Engineer: An arginine on a helix of the target, a phage tail assembly protein from Pseudomonadaceae, sits between the two chains of our antibody Fv. The target sequence is: MAEPLSFTLKFPFKNAAGDTISKLPIKRLKRKDISAAQTHTKDEAAMEDILVAKLLGITIEDLVEFDIADSKLATEVLREMANGGDLAAVLGRGAVAGAEAAAV

The starting Fv is: VH: QVQLKESGPGLVAPSQSLSITCTVSGFSLTDGNVHWVRQPPGKGLEWLGMMLPSELPIYNSALKSRLSISKDNSKSQVFLKMNSLQTDDTAMYYCASELTIDEIAMDYWGQGTSVTVSS VL: DIVMTQSPSSLAMSVGQKVTMNCKSSQSLYDDDDGKNLLAWYQQKPGQSPKLLIYFASNRYSGVPDRFIGSGSGTDFTLTISSVEAEDLADYFCQQTDDLPLTFGGGTKVEIK

Folding the sequences together gives this model.
């Protein structure tokens, strides 16, 4: 039985609301999430940020606080999901450094 | 006048790759979504994936390892590539537009291109 | 994946009769946020590609005759042709637009006696 997938930050942080952002369940995107992003912007980077925030269940404000390594991996997760790739493999690359700490 | 037209190889040998081009007119690929759908003979429709104005492709996860969707905005063309073809990939292949994105429906369809996978 | 089941698989009607066909989804297509059911209907005449008839379960697409009526909510949807015409000979497909992958029903074939 496959475990639920989650995104573990290599560099956790505390957001403006005081919550520690460290491990986020990955949410399946619905078709309407894509439409909402498309109606907000035609800029690819901005659209990807909207979809990544949805996928991780966070706000854009939280996403902009990510370390660049975490931001890069989060975008890769979105692109692998869109391309039908191996999501576990992508998360495994990030998990080597961060997920072991979070799981403890 | 919105139009889409698929162009493909017709006959493909098993284990080879399929490449189909969808040429669109009457709208810009920067303004609308383009879907790929196939229909095996005498059967229903299967959604393969879509290409967004932002150039982000979205795939049907059941076919994820074999599909690639790309586009060239300046040529008004969307491309479908499928690897490792088998006989059950024989179908009519369609591209379809989604121009009113809020409505989430495939409003214009190409005429389709027939692909037969046979040795 | 959301499974779409259509019934009947085929039917035959005389011109002027009312045609009713059904589409069921394996989960609710009702979107609480927008108050819409995320379902479309397509018509495919013999030898032709599909054409959009209905979006959001009940909204007729531009140019679609008033005799095509979409209804239903949640998991149960109906396409009605109030007075069928000879040109309505076609296969009819429902499609859910709620979740990826997008999925279609198996179709209902409408024949004219």
């Amino acid at each position: 039985m496959a475990e639920p997938l989650s995104f573990t930050l290599k560099f956790p942080f505390k957001n403006a609301a005081g919550d520690t952002i460290s491990k986020l369940p990955i949410k399946r995107l619905k078709r309407k999430d894509i439409s909402a992003a498309q109606t907000h912007t035609k800029d690819e980077a901005a659209m990807e940020d909207i979809l990544v925030a949805k996928l991780l269940g966070i706000t854009i404000e939280d996403l902009v606080e990510f370390d660049i390594a975490d931001s890069k991996l989060a975008t890769e997760v979105l692109r692998e999901m869109a391309n039908g790739g191996d999501l576990a493999a992508v998360l495994g690359r990030g998990a080597v450094a961060g997920a072991e700490a979070a799981a403890v | 006048q919105v139009q889409l037209k698929e162009s493909g190889p017709g006959l493909v040998a098993p284990s080879q790759s399929l490449s189909i081009t969808c040429t669109v007119s009457g709208f810009s690929l920067t303004d609308g979504n383009v879907h790929w759908v196939r229909q095996p003979p005498g059967k229903g429709l299967e959604w393969l994936g879509m290409m967004l104005p932002s150039e982000l492709p979205i795939y049907n996860s059941a076919l994820k390892s074999r599909l690639s969707i790309s586009k060239d905005n300046s040529k008004s063309q969307v491309f479908l590539k499928m690897n490792s073809l088998q006989t059950d990939d024989t179908a009519m292949y369609y591209c379809a537009s989604e121009l009113t994105i809020d409505e989430i429906a495939m409003d214009y369809w190409g005429q389709g291109t027939s692909v037969t996978v046979s040795s | 994946d959301i499974v779409m089941t259509q019934s009947p698989s085929s039917l035959a009607m005389s011109v002027g009769q009312k045609v009713t066909m059904n589409c069921k989804s394996s989960q609710s297509l009702y979107d609480d946020d927008d108050g819409k059911n995320l379902l479309a209907w397509y018509q495919q005449k013999p030898g032709q590609s599909p054409k959009l008839l209905i979006y959001f379960a009940s909204n007729r697409y531009s140019g679609v005759p008033d005799r095509f009526i979409g209804s239903g909510s949640g998991t149960d949807f109906t396409l009605t042709i109030s007075s069928v015409e000879a040109e309505d000979l076609a296969d009819y497909f429902c499609q859910q637009t709620d979740d990826l992958p997008l999925t279609f029903g198996g179709g209902t074939k409408v024949e004219i006696k």

What surrounds that arginine?

Analyst: It is target R31, with each chain numbered sequentially. It forms a salt bridge with VH E98 and lies against VH M50, VH I104, VL L100 and VL L102. Acidic VL residues meet the neighbouring target lysines K30 and K32, while CDR-H2 spans target Q38, E44, M47 and A82. All structures and outcomes here are predictions, with no measured affinities behind them.

Engineer: What happens with VL D31S and VL L100V?

Analyst: The predicted effect is strongly negative. VL D31 had a salt bridge with target K32, which serine cannot make, and VL L100 rested on target R31 with a backbone hydrogen bond to R28. The variant has no reliable pose, so either substitution could be responsible.

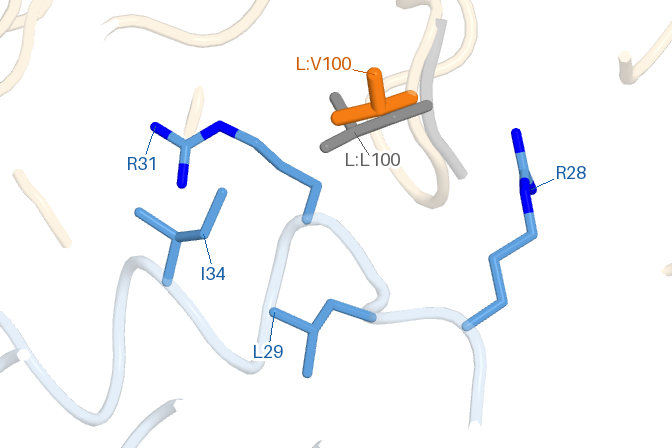
VL L100V near target R28, R31 and I34, with the variant overlaid on the earlier pose, the old side chain gray, the new one orange and target residues blue. Each close-up shows one of several predicted models, with close polar atoms joined by dashes; the discussion ignores those that don't recur across predictions.

Engineer: And VH L52Y with VH P53N, in CDR-H2?

Analyst: That is expected to reduce affinity sharply. VH L52 fitted against target I34, Q38 and M47, while P53 only grazed Q38. Tyrosine may be too bulky there, or losing proline may alter the loop, but the model cannot place this variant with confidence.

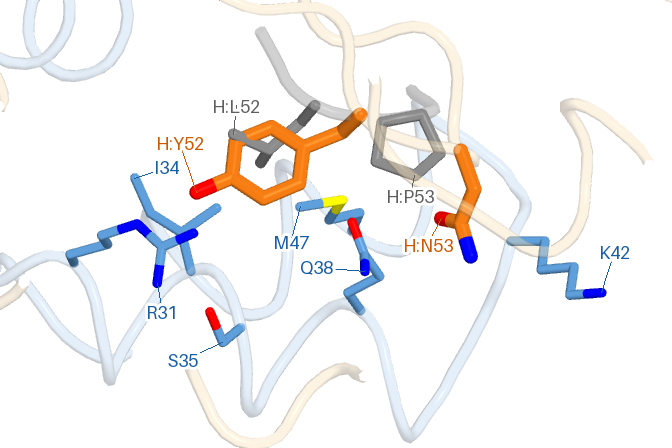
VH L52Y and P53N beside target I34, Q38 and M47.

Engineer: What about VH I101Y and D102Q, in CDR-H3?

Analyst: Predicted affinity is essentially unchanged. Tyrosine keeps isoleucine's contact with target Q38 but loses the packing and backbone hydrogen bond at S35. Neither residue at VH 102 engages the target steadily. The starting design remains the best design so far.

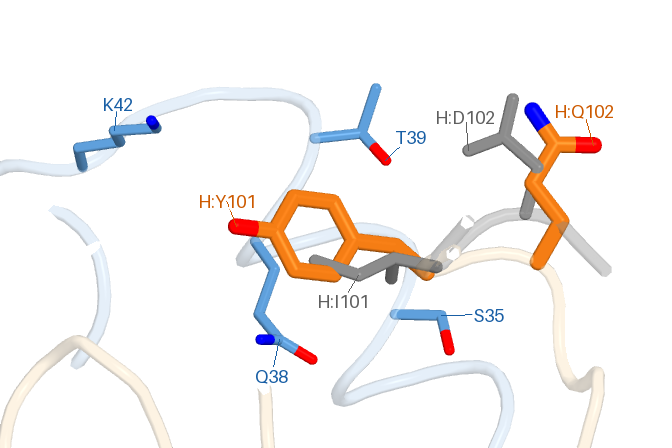
VH I101Y and D102Q near target S35, Q38 and T39.

Engineer: Suppose the variant has VH E98Q and VL D31H?

Analyst: A large reduction in affinity is expected, and no dependable pose emerges. These substitutions remove the acids that paired with target R31 and K32, respectively. Glutamine keeps glutamate's shape without its charge, so lost electrostatic attraction is a plausible cause.

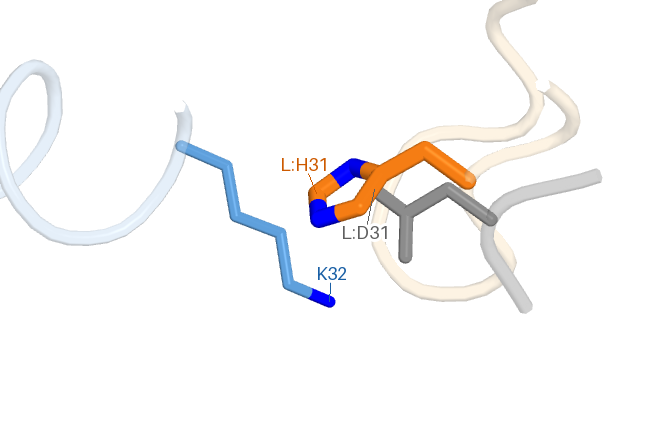
VL D31H beside target K32.

Engineer: How do VH S54E and D102N fare?

Analyst: The predicted effect is neutral, so neither is kept. Serine touched target E44, and the longer glutamate also reaches M47, while VH N102 just brushes target T39. Extra contact may be offset by putting an acid beside E44.

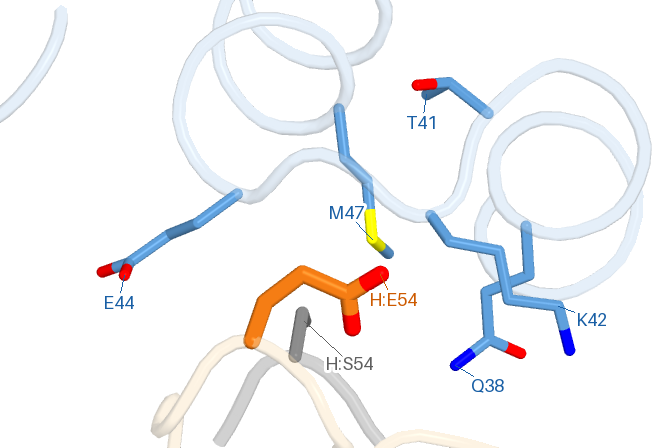
VH S54E near target E44 and M47.

Engineer: And VH S54G with VL L100I?

Analyst: They are expected to reduce affinity. Glycine removes the side chain next to target E44, and isoleucine branches closer to the backbone than the leucine that lay on target R31. With the pose uncertain, the cause stays open.

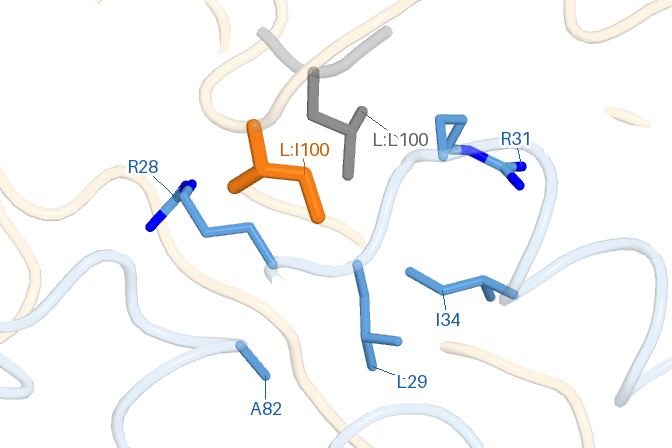
VL L100I near target R28, R31 and I34.

Engineer: What of VH S54D with VH Y59F?

Analyst: The predicted effect is negative, with no trustworthy pose. Aspartate would bring a negative charge close to target E44, perhaps with less room to turn away than glutamate has. Phenylalanine removes the hydroxyl from a tyrosine that lay against target A82 and N83.

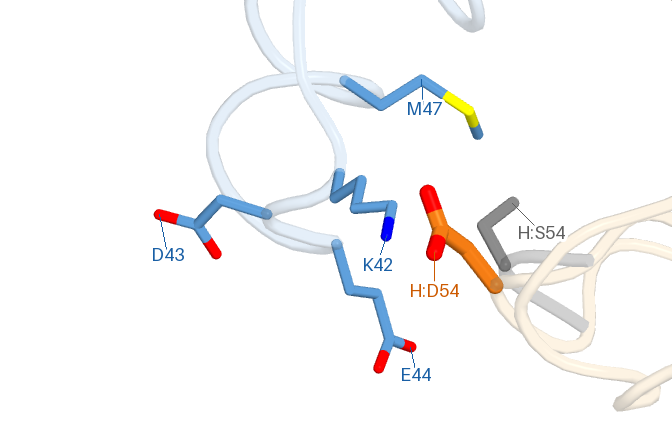
VH S54D near target D43, E44 and M47.

Engineer: What do VH P53V and S54M do?

Analyst: They are expected to enhance affinity, making this the best design so far. Where proline skimmed target Q38, valine sits against Q38 and M47. Methionine extends serine's contact with target E44 along the helix to M47, E48 and L51. Covering that partly hydrophobic face probably outweighs the packing lost by VH M50, L52 and I58, though the two substitutions share the credit.

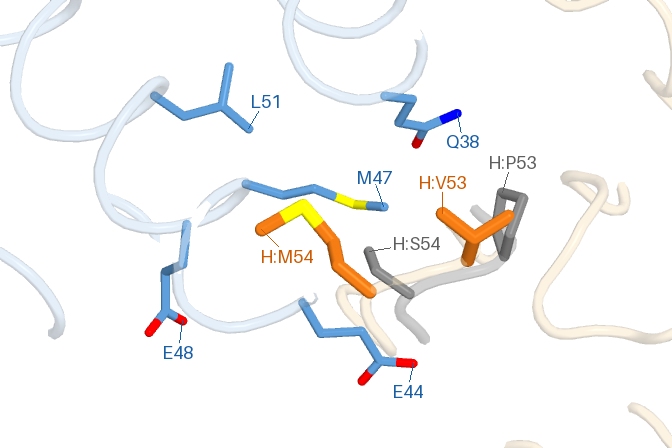
VH P53V and S54M with target Q38, E44, M47, E48 and L51.

Engineer: From there, what about VH N33D and M54S?

Analyst: Affinity is expected to fall. In CDR-H1, aspartate keeps asparagine's hydrogen bond to target Q38 and adds a salt bridge with R31. Serine, however, no longer reaches target E48 or L51, and VH L56 leaves target A82. A new salt bridge does not guarantee a net gain.

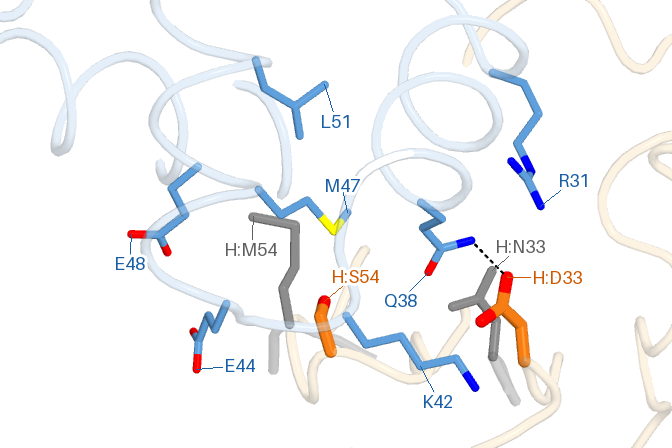
VH N33D and M54S near target R31, Q38, M47, E48 and L51.

Engineer: And VH V53H with VH I104Q?

Analyst: The predicted effect is negative. Histidine hydrogen-bonds to target Q38 but gives up valine's contact with M47. Glutamine keeps only target S35, where isoleucine also covered R31 and K32, and VH M54 slips off target L51. Nonpolar packing seems to serve better at one or both positions.

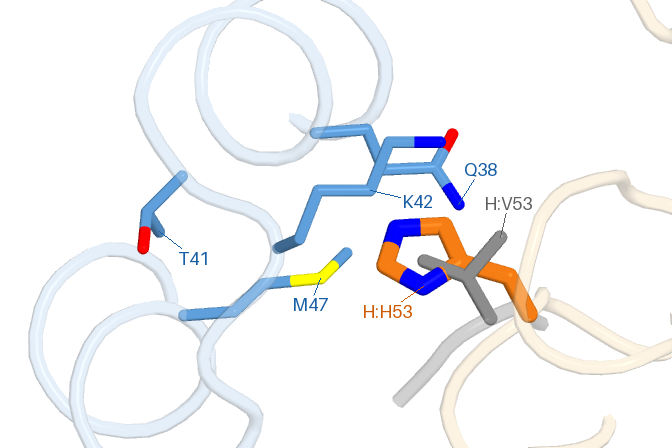
VH V53H beside target Q38 and M47.

Engineer: How about VH I58L with VL D31K?

Analyst: That pair is expected to reduce affinity. Leucine settles on target A82, which isoleucine hardly touched, but VH Y59 loses its backbone hydrogen bond there. Lysine still lies against target K32, replacing a salt bridge with like charges. New bridges from VL D34 to target K32 and VL D99 to target K30 apparently do not compensate.

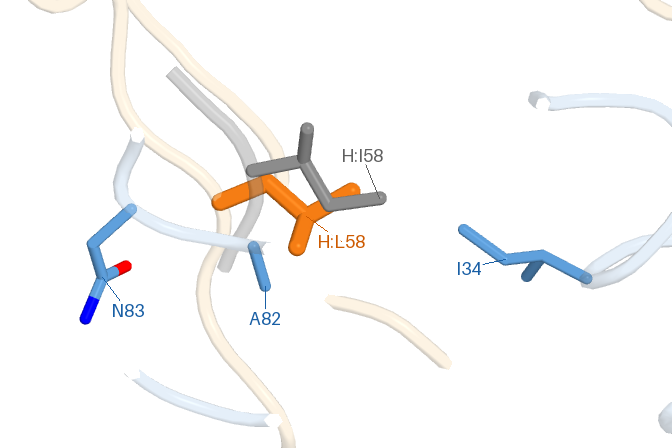
VH I58L near target I34, A82 and N83.

Engineer: What comes of VH Y59R and VL L102K?

Analyst: Predicted affinity drops steeply, and the pose is unresolved. Tyrosine had a backbone hydrogen bond to target A82 and rested on N83, while leucine lay against target R31. A lysine beside that arginine could be repelled, although its effect is not isolated.

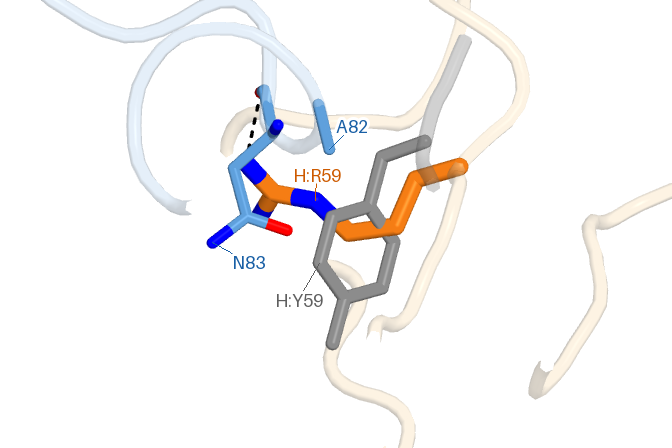
VH Y59R near target A82 and N83.

Engineer: And VH M54E with VH I58T?

Analyst: The predicted effect is negative. Glutamate hydrogen-bonds to target Q38 and touches K42, D43, E44 and M47, but abandons E48 and L51. Threonine makes firmer contact with target A82 than isoleucine did. An acid among target acids probably suits this spot less than methionine.

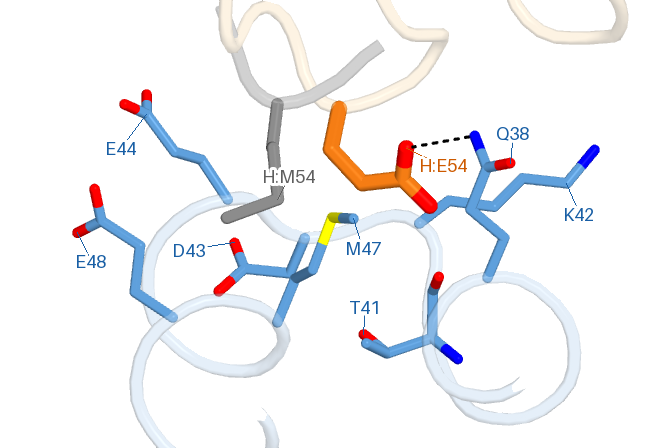
VH M54E among target Q38, K42, D43, E44 and M47.

Engineer: What about VH I58M and VL T97N?

Analyst: No real change in affinity is expected, and neither is carried forward. Methionine turns glancing contacts with target I34 and A82 into proper packing, while asparagine stays as marginal to target R31 as threonine was. The contacts do not explain why the extra packing brings no gain.

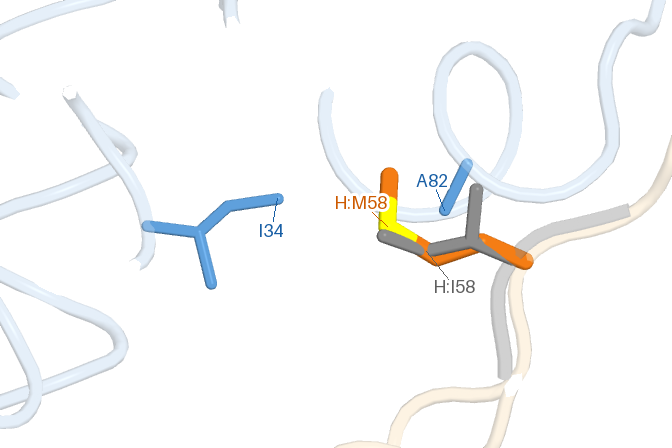
VH I58M beside target I34 and A82.

Engineer: And VH I58V with VL L38Y?

Analyst: The predicted effect is positive, and both enter the best design so far. The smaller valine only grazes target A82. In CDR-L1, leucine had no lasting contact, whereas tyrosine lies against target K32 as VH I104 leaves it. Aromatic rings pair well with lysine side chains, so tyrosine is the likelier contributor, though it never appears alone.

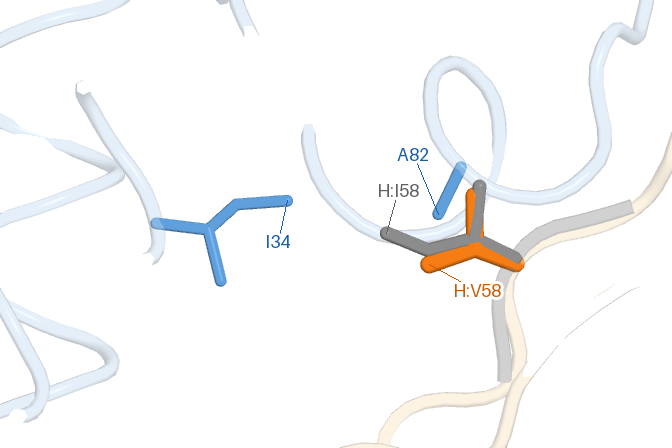
VH I58V near target I34 and A82.

Engineer: What do VH E55P and Y59N bring?

Analyst: They are expected to enhance affinity, so this becomes the best design so far. Proline keeps glutamate's backbone hydrogen bond to target R79 and adds packing on E44. It may also stiffen the loop, and it removes a charge near that acid. Asparagine preserves tyrosine's contacts with target A82 and N83. Elsewhere, VH D31 regains a salt bridge with target K42, while VH M54 loses target L51.

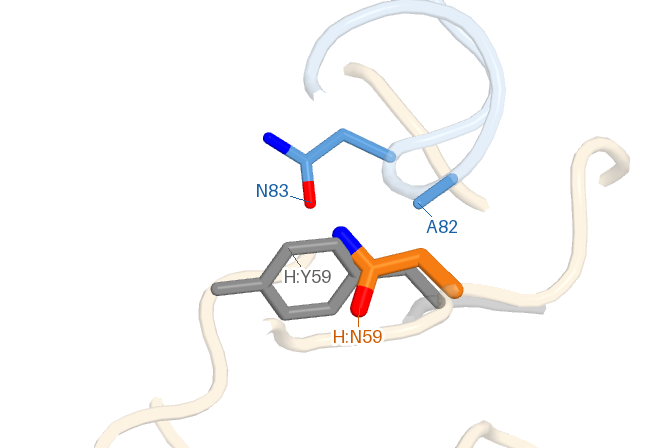
VH Y59N beside target A82 and N83.

Engineer: How do VH D31F and VL Y38E fare?

Analyst: The predicted effect is strongly negative. Phenylalanine touches target K42 but cannot replace aspartate's salt bridge. Glutamate loses tyrosine's hold on target K32 and finds no steady partner, despite the complementary charge. VH M50 and VL L102 also come away from target R31.

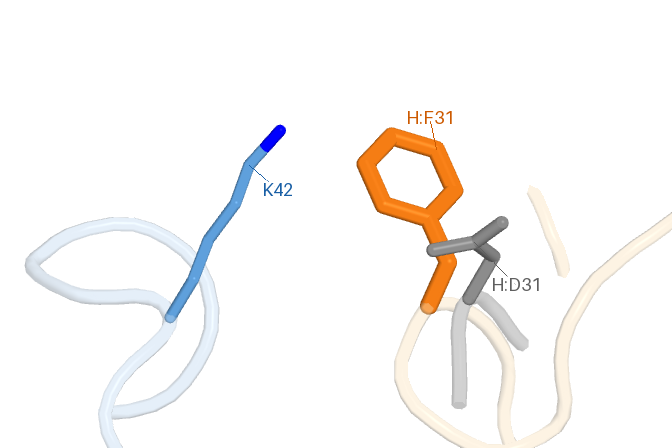
VH D31F beside target K42.

Engineer: And VH L56K with VL D98E?

Analyst: They are expected to reduce affinity greatly. Leucine nestled against target L78, R79 and A82. Lysine instead forms salt bridges with E44 and E48 and brings its charge near R79, which loses its hydrogen bond from VH P55. VL E98 keeps aspartate's salt bridge to target K30 and backbone bond to R31, so lysine is the likelier cause.

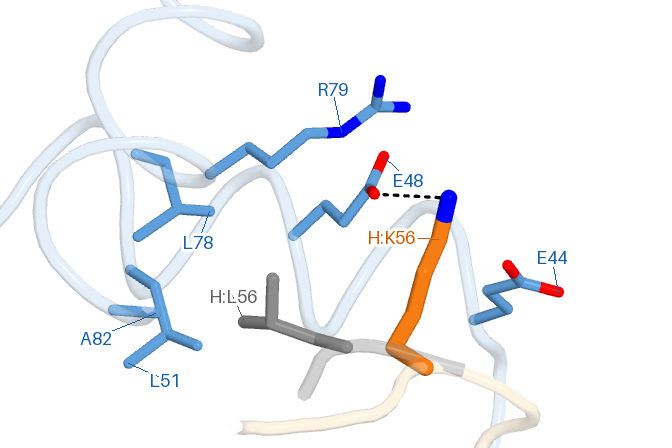
VH L56K among target E44, E48, L78, R79 and A82.

Engineer: Which design comes out best overall?

Analyst: The one carrying VH P53V, S54M, E55P, I58V and Y59N, plus VL L38Y. Its modelled interface is confident, and its predicted affinity is far above that of the start. Its sequence is: VH: QVQLKESGPGLVAPSQSLSITCTVSGFSLTDGNVHWVRQPPGKGLEWLGMMLVMPLPVNNSALKSRLSISKDNSKSQVFLKMNSLQTDDTAMYYCASELTIDEIAMDYWGQGTSVTVSS VL: DIVMTQSPSSLAMSVGQKVTMNCKSSQSLYDDDDGKNYLAWYQQKPGQSPKLLIYFASNRYSGVPDRFIGSGSGTDFTLTISSVEAEDLADYFCQQTDDLPLTFGGGTKVEIK

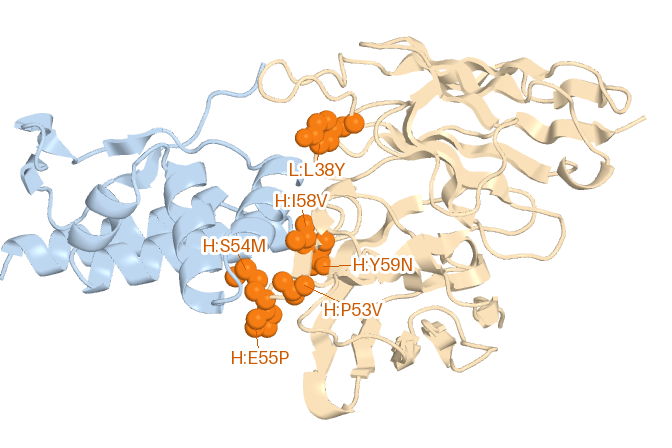
The final complex, with the target pale blue, the binder pale orange and side chains that differ from the start as orange spheres.

Engineer: So what does this target want from a binder?

Analyst: The predictions favor acids facing its basic residues: VL D98 for target K30, VH E98 for R31, VL D31 and D33 for K32, and VH D31 for K42. They also favor packing around those charges, with VH M50, VH I104 and VL L102 on R31, and tyrosine at VL 38 on K32.

In CDR-H2 they favor nonpolar side chains, with VH L52, V53, M54, P55 and L56 covering target I34, Q38, M47 and the stretch from L78 to A82. VH 59 holds target A82 through its backbone and can be as small as asparagine, while VH 58 tolerates several hydrophobic residues.

Since every variant pairs two substitutions, individual preferences are inferences. The predictions argue against removing the acids at target R31, K32 and K42, putting lysine beside the target's basic residues, or trading hydrophobic packing for an extra polar bond.